Side-chain replacements in a minibinder for L-fucosyltransferase

The target was L-fucosyltransferase from Strongylus vulgaris.

Target sequence: MFPRLKNTFVVMEVDNEHREPFAQKNGKMSCCEYEDPTRLQTSTEQFLVLEIHYAQNVRYFEPILPEIRYLLELSDDVKQAGDEVLQRWKIGHAGAMCAHIRRSDFISLRLATTLRDSVQKIQHIAALSNLTEYVIFGDDVDFMKSMQERMHPKKVHYSIYSEGVDFHIASNVCQAMFITAPTSTFGWWLAFFSPNQNSIYYNSDPSNMSDKFPNKDLYLSSWKNYSELERWT

Starting binder: LDEQIIIVRVVNDNGEEREVVAIIDYKTGEITLQFKASKDDEEVESVTIKPTKDNKQRIAIRLIFLFIMIAQLSS

This is the structural model for those sequences.
């Protein structure tokens, strides 16, 4: 999927090293904390082992985003497969309103967004971005099909393809993106690959967020909380 | 110090561990990152960079956290 991350190496085993906690609060392993790595620049240990709990924090890598986007170029086979889909869909030059939908998030918790509420939010963002064609990504074909049917007669496609193919599709057409499952890693990467980083929205109702997941530090600085958009309108 | 190896071990709520390794070669200025793309992948992926300006330990750690997020994508 990412040919620039080409492997040429034998696994290294490390023992007898200096171990220390990193990005931990009061000696306690907690999610997603940030610690400035500058603290380590004076270390003289030959083997330094950092122990952390969940590494999901964009503050570590956001300063080097251009280099990251270069390193994550998709493979030619993934690009070719995605281009075949795009030739069938024939999405216009304006691009599409895209969304990531996980059915399991609608079932398991009171955090689940109803299908109606999701469609309303997606269509609202599409109107703000002047987009009339739609692409739905997700893990459940019947659920995506139900969303397509609810949006009739809008031109809506849904993806049944691999993650890499979905990233290629998103990178070519997604002029706006809505992530309905804020803790979804796949949804996060779809948004990352989307071409218009100023039109990325996530569904983060403050009443639904736990203390385990800092809102700002999970998402790139250009991405927008949909709940904050409603507050101003 | 001619070489430093930084290992980040990440433990999630399920007790699962992931490791990303950075090898800093202070003689060449190169940083090599090593990781598995997926938890079940026995093949180790590797990338080498040569940063020009920044503190090499800071760059290595920043890239480690990125690659942990990439590894989580494949799990």
């Amino acid at each position: 999927m990412f040919p620039r991350l080409k492997n040429t190496f034998v696994v290294m085993e490390v023992d007898n090293e200096h171990r220390e906690p990193f990005a931990q609060k009061n000696g306690k392993m907690s999610c997603c904390e940030y610690e400035d790595p500058t603290r380590l620049q004076t270390s003289t240990e030959q083997f330094l082992v950092l122990e952390i709990h969940y590494a999901q924090n964009v503050r570590y890598f956001e300063p080097i985003l251009p280099e990251i986007r270069y390193l994550l170029e998709l493979s030619d086979d993934v690009k070719q497969a995605g281009d075949e889909v795009l030739q069938r869909w024939k999405i216009g030059h304006a691009g599409a309103m895209c969304a990531h939908i996980r059915r399991s998030d609608f079932i398991s918790l009171r955090l689940a967004t109803t299908l109606r509420d999701s469609v309303q939010k997606i269509q609202h963002i599409a109107a703000l971005s002047n987009l009339t064609e739609y692409v739905i990504f997700g893990d459940d074909v019947d659920f995506m099909k139900s969303m397509q049917e609810r949006m009739h007669p809008k031109k809506v496609h849904y993806s049944i393809y691999s993650e890499g193919v979905d990233f290629h599709i998103a990178s070519n057409v997604c002029q706006a993106m809505f992530i309905t499952a804020p803790t979804s890693t796949f949804g996060w990467w779809l948004a990352f690959f989307s071409p218009n980083q100023n039109s990325i929205y996530y569904n983060s109702d403050p009443s639904n967020m736990s203390d385990k997941f800092p809102n700002k530090d999970l998402y790139l600085s250009s991405w927008k909380n949909y709940s904050e958009l409603e507050r101003w309108t | 110090l001619d070489e430093q190896i930084i290992i980040v071990r990440v433990v999630n709520d399920n007790g699962e561990e992931r490791e990303v390794v950075a090898i800093i070669d202070y003689k060449t200025g190169e940083i090599t990152l090593q990781f598995k793309a997926s938890k079940d992948d026995e093949e180790v992926e590797s990338v080498t960079i040569k940063p020009t300006k920044d503190n090499k330990q800071r760059i290595a750690i920043r890239l480690i956290f990125l690659f942990i997020m990439i590894a989580q994508l494949s799990s």

All structures and outcomes described here were predicted by a model, and none was measured in an experiment.

The first mutant, E3V+I23N+F35M, altered the binder's first three strands. The starting design, which served as the reference, had no reliable docking position, so its residues had no assignable partners. With these replacements, the predicted complex was about as strong as before. Binder Val3 only grazed target Gln46, the other two made no lasting contact, and the reference was kept.

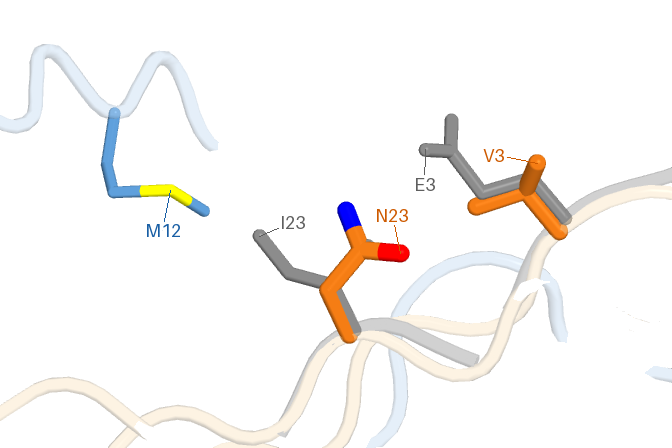
E3V and I23N near target Met12, with old side chains gray, new ones orange and target residues blue. Throughout, dashed lines are the polar contacts of just the one model drawn; some don't hold up in repeat predictions, and the text doesn't count them.

L1A+R9A+R58Y changed the binder's N-terminus, first strand and helix, again without known partners. When the binder took on these replacements, its predicted engagement was impaired. It found no dependable placement, so contacts could not explain the loss.

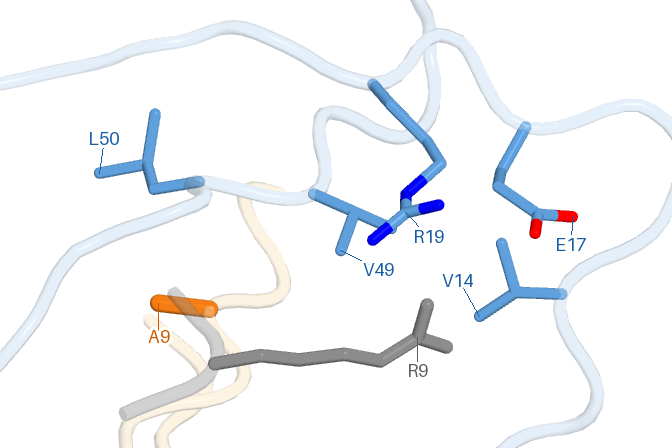
R9A near target Glu17, Arg19 and Val49.

D13F+E45L+F65Y removed two acids from the undocked reference and added a hydroxyl to a helix ring. Predicted association was on par with the reference, and the binder remained unplaced.

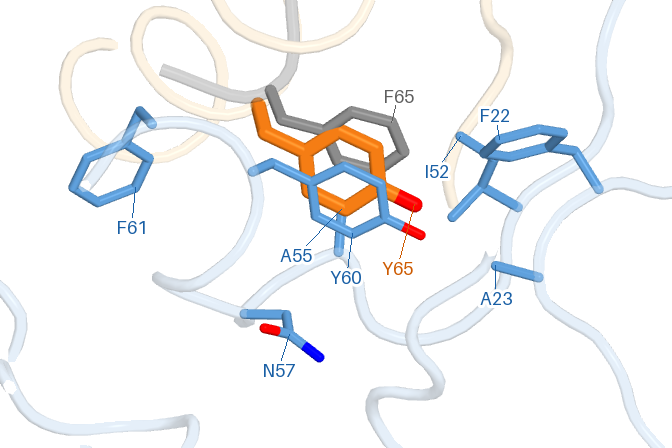
F65Y near target Phe22, Ile52 and Tyr60.

F65S+M69E+I70F replaced three hydrophobic helix residues whose partners were undefined. The model suggested that recognition was essentially unaffected. Binder Ser65 hydrogen-bonded to the backbone of target Ala55 and Asn57, Glu69 bonded to target Gln56, and Phe70 lay against target Trp189. These contacts brought no net advantage, and the mutant was set aside.

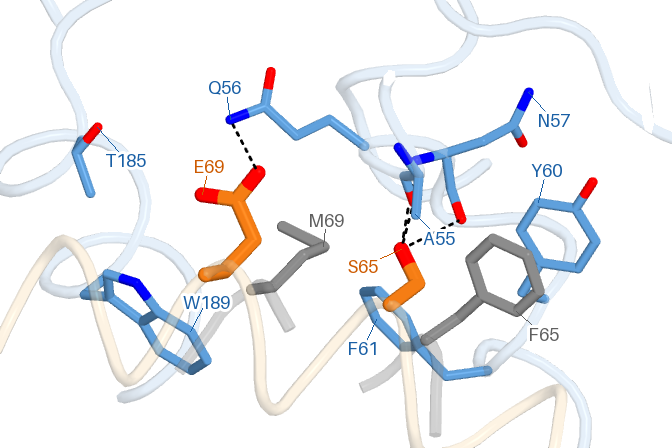
F65S and M69E near target Ala55, Gln56 and Asn57.

R9V+S46V+Q57F+F67L made three polar positions hydrophobic and trimmed a ring, all in the unplaced starting binder. Owing to this set, the predicted complex weakened. No trustworthy arrangement emerged to show why, although binder Arg9 had again been removed.

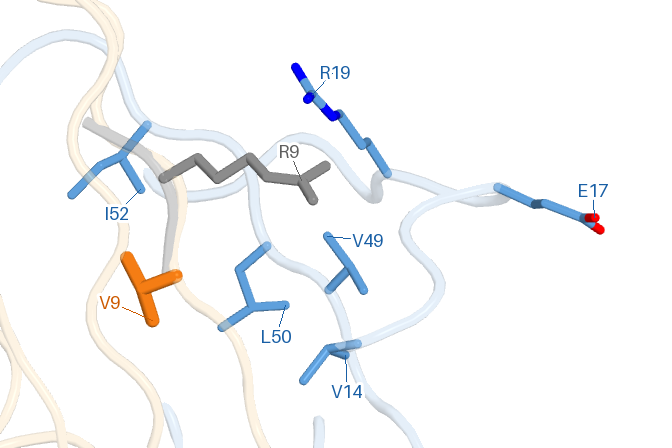
R9V near target Glu17, Arg19 and Val49.

I5L+I7K+R9G+F65M rewrote one face of the binder's first strand and a helix position, none with established contacts. Predicted engagement was impaired, and docking stayed uncertain. Glycine favors strands poorly, which may have contributed.

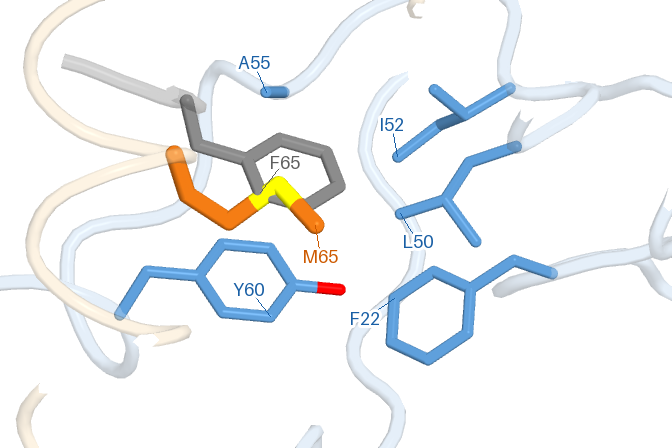
F65M near target Phe22, Ile52 and Tyr60.

F65Q+M69F+L73F took a ring from the undocked binder's helix and added two nearer the C-terminus. Predicted association was disfavored relative to the reference. Without a settled position, the three effects could not be separated.

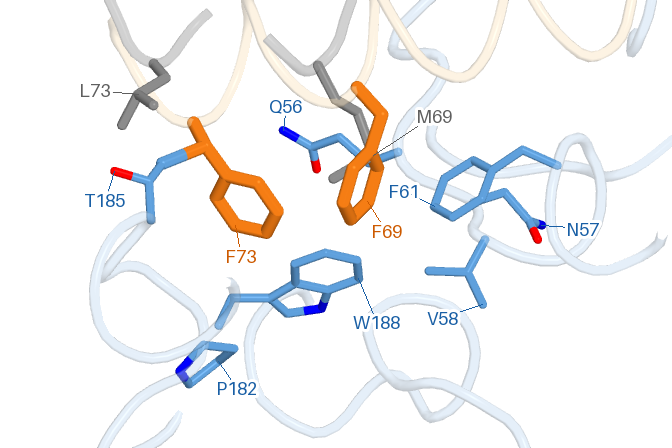
L73F and M69F near target Phe61, Thr185 and Trp188, with the old binder overlaid on the new pose.

N12T+Q34D+L73E changed two strand residues and the binder's tail, still without known partners. The model suggested little effect on recognition, and the added acids produced no reliable docking.

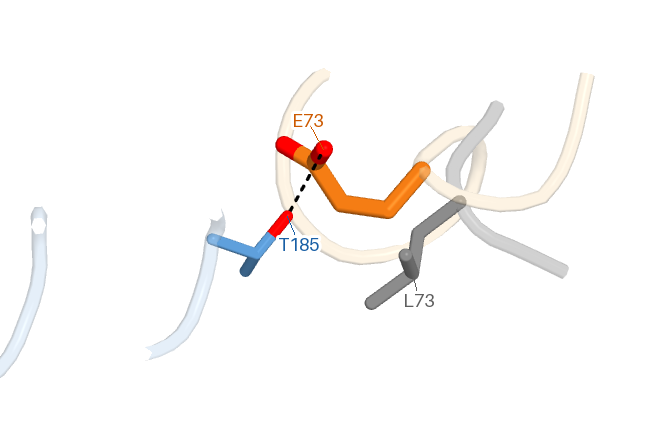
L73E near target Thr185, with the old binder overlaid on the new pose.

V10E+F35L+I61L replaced two strand residues and one helix residue of the same unplaced binder. The predicted complex stayed much as before, with no interface clear enough to interpret.

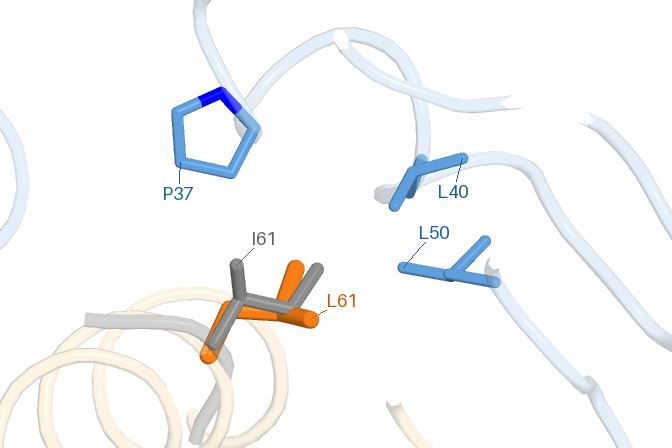
I61L near target Pro37, Leu40 and Leu50.

E3M+E45K+S75N removed acids from the first and fourth strands and changed the last residue, none of which had defined contacts. Predicted engagement was enhanced, and this mutant became the reference. Binder Lys45 hydrogen-bonded to target Asn7, Met3 brushed target Gln46, and Asn75 had no steady partner. The new bond or the reduced negative charge may have helped the binder settle, but neither was tested alone.

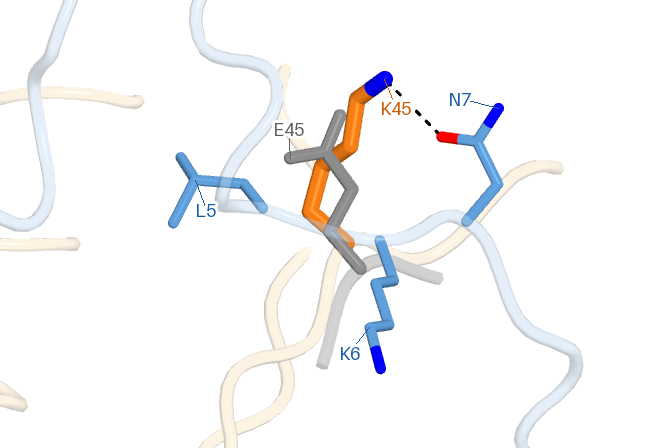
E45K near target Leu5, Lys6 and Asn7.

V8L+D40I+M69F+Q72N came next. In the reference, binder Val8 touched target Leu50 and Ile52, while Asp40 lay in a loop without steady contact. On the binder's helix, Met69 rested against target Phe61 and Trp188, and Gln72 hydrogen-bonded to target Gln56. Predicted association was strongly favored, and all four replacements were carried forward.

Binder Phe69 kept both aromatic partners, reached target Val58 and Leu218, and met Gln56 through packing and a backbone hydrogen bond. Binder Leu8 retained only target Ile52, Asn72 barely reached Gln56, and Ile40 stayed clear. Elsewhere, binder Gln4 gained a bond to the backbone of target Ser43, while a few helix contacts were lost. A ring filling a hydrophobic pocket more completely was a plausible explanation. However, M69F was never isolated, and it had earlier belonged to a mutant that fared worse.

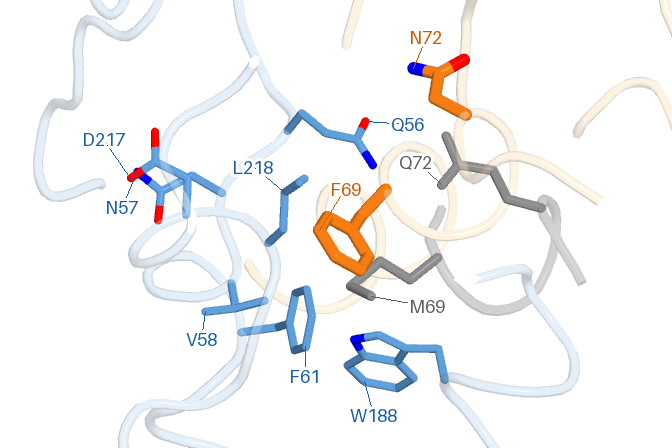
M69F and Q72N near target Gln56, Val58, Phe61, Trp188 and Leu218.

A60R+I68F+L73F enlarged three binder residues. Ala60 had no steady partner, Ile68 skimmed target Ala55 and Gln56, and Leu73 sat against target Thr185 and Trp188. The model suggested that recognition was greatly hindered. Binder Phe73 spread to target Pro182, Ser184 and Leu218, Phe68 pressed on target Ala55, and Arg60 found nothing. Yet binder Gln4 and Thr52 lost their hydrogen bonds to target Ser43 and Glu67. The extra bulk may have unseated distant parts of the interface despite broader local contact.

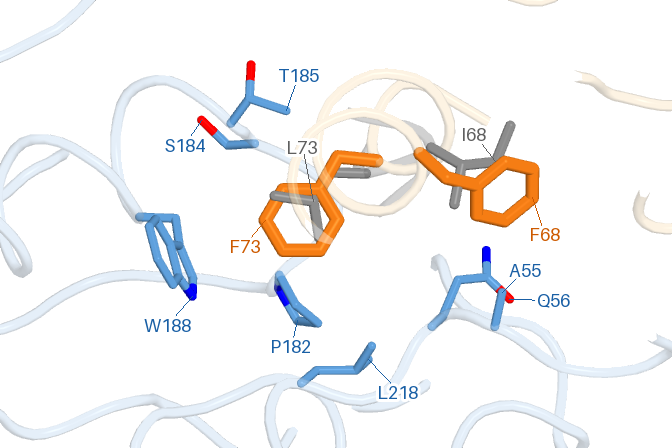
L73F and I68F near target Ala55, Pro182, Thr185 and Trp188.

T32D+Q57E+F65Q involved three contacting binder residues. Thr32 touched target Val10, Gln57 lay against target Gln41 and bonded to the Ser43 backbone, and Phe65 nestled among target Phe22, Ile52, Ala55 and Tyr60. Owing to these replacements, the predicted complex weakened sharply, and reliable docking was lost. Glutamine probably suited the hydrophobic site poorly, and the two acids may have added to the cost. Serine and tyrosine at position 65 had been tolerated, but only when the reference had no settled interface to lose.

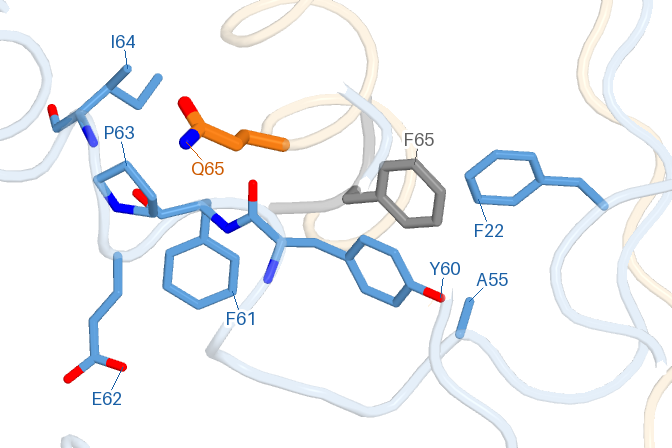
F65Q near target Phe22, Ala55 and Tyr60, with the mutant overlaid on the earlier design's pose.

R9P+Q34V+I61V altered two binder strands and the helix. Binder Arg9 paired its backbone with target Leu50 and Ile52, touched Val49 and formed a salt bridge with Glu51, despite the nearby positive charge of target Arg19. Binder Gln34 bonded to the backbone of target Val10, and Ile61 rested on target Pro37 and Leu40. Predicted engagement was severely impaired, leaving no dependable placement. Proline lacks the amide hydrogen needed for strand pairing. The earlier setbacks with alanine, valine and glycine hinted that the arginine side chain also mattered, though each came with other replacements.

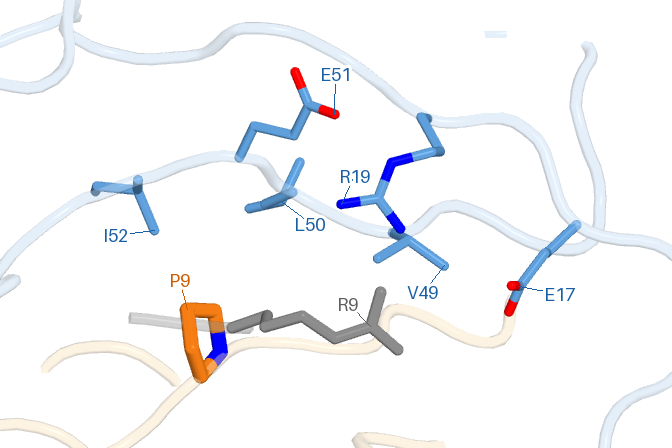
R9P near target Val49, Leu50, Glu51 and Ile52.

Q4R+I59A+L73Y+S74N reached both ends of the binder. Gln4 bonded to the backbone of target Ser43 and Glu45, and Ile59 touched target Ile64. Binder Leu73 lay on target Thr185 and Trp188, while Ser74 bonded to the backbone of target Thr183 and Thr185. Predicted association was strongly disfavored. Binder Arg4 kept its hydrogen bonds, but Ala59 and Asn74 lost contact, and Tyr73 held only target Thr185. The binder shifted, breaking its fourth strand's pairing with target Lys6 and Thr8. Weakened anchoring of the helix and tail may have allowed the slip.

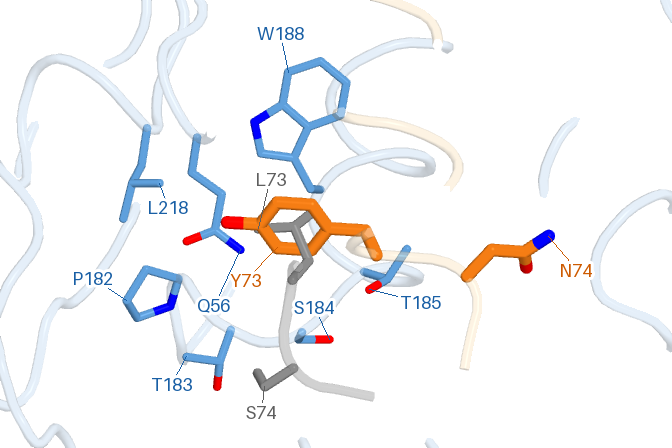
L73Y and S74N near target Thr183, Thr185 and Trp188.

In M3Q+I23A+Q34V+R58V, the old binder residues had varied roles. Met3 grazed target Met12 and Gln46, Ile23 covered target Val10 and Met12, Gln34 bonded to the Val10 backbone, and Arg58 leaned on target Gln41. The model suggested that recognition was hindered. Binder Val58 touched target Thr38 and Gln41, and Gln3 still brushed Gln46, but Ala23 and Val34 lost their partners. Pairing with target Lys6 and Thr8 disappeared too, suggesting that the shorter side chains left the binder's sheet less well supported.

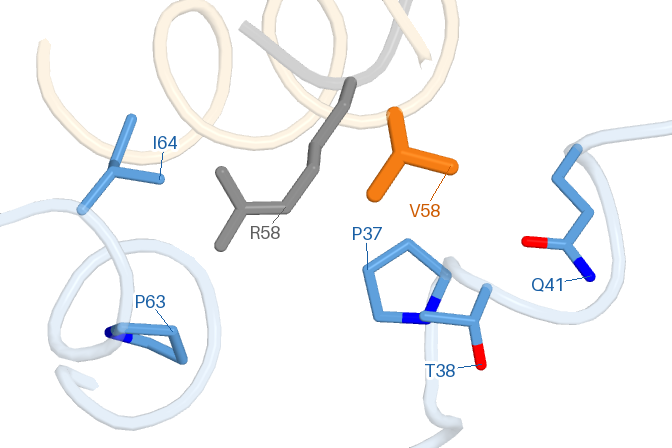
R58V near target Thr38 and Gln41.

The best design overall combined E3M+E45K+S75N with V8L+D40I+M69F+Q72N. It was predicted to bind far better than the start, with a confidently modelled interface.

Final binder: LDMQIIILRVVNDNGEEREVVAIIDYKTGEITLQFKASKIDEEVKSVTIKPTKDNKQRIAIRLIFLFIFIANLSN

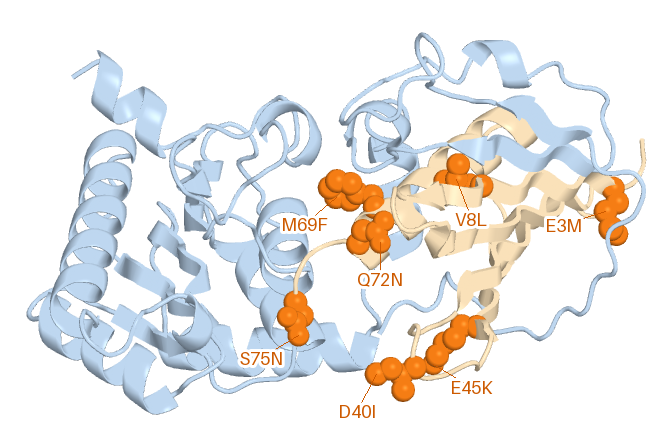
The whole final complex, with the target pale blue, the binder pale orange and side chains differing from the start as orange spheres.

The predictions favored a binder that paired backbones with the target in two places: binder residues 5 to 11 along target Gln46 to Ile52, and binder Ser46 and Thr48 along target Thr8 and Lys6. The preferred side chains were arginine at binder position 9 facing target Glu51, and a sizeable hydrophobe at 23 with a hydrogen-bonding glutamine at 34 beside target Val10. On the helix, Phe65 and Phe69 occupied the hydrophobic sites around target Tyr60, Phe61 and Trp188, supported by aliphatic residues at 59 and 61. The tail fared best with leucine at 73 and a small serine at 74 beside target Thr185. The predictions argued against replacing Arg9, especially with proline, putting glutamine at 65 or a ring at 73, and shortening the sheet's contact residues. Because every mutant carried several replacements, these preferences remained inferences from combinations.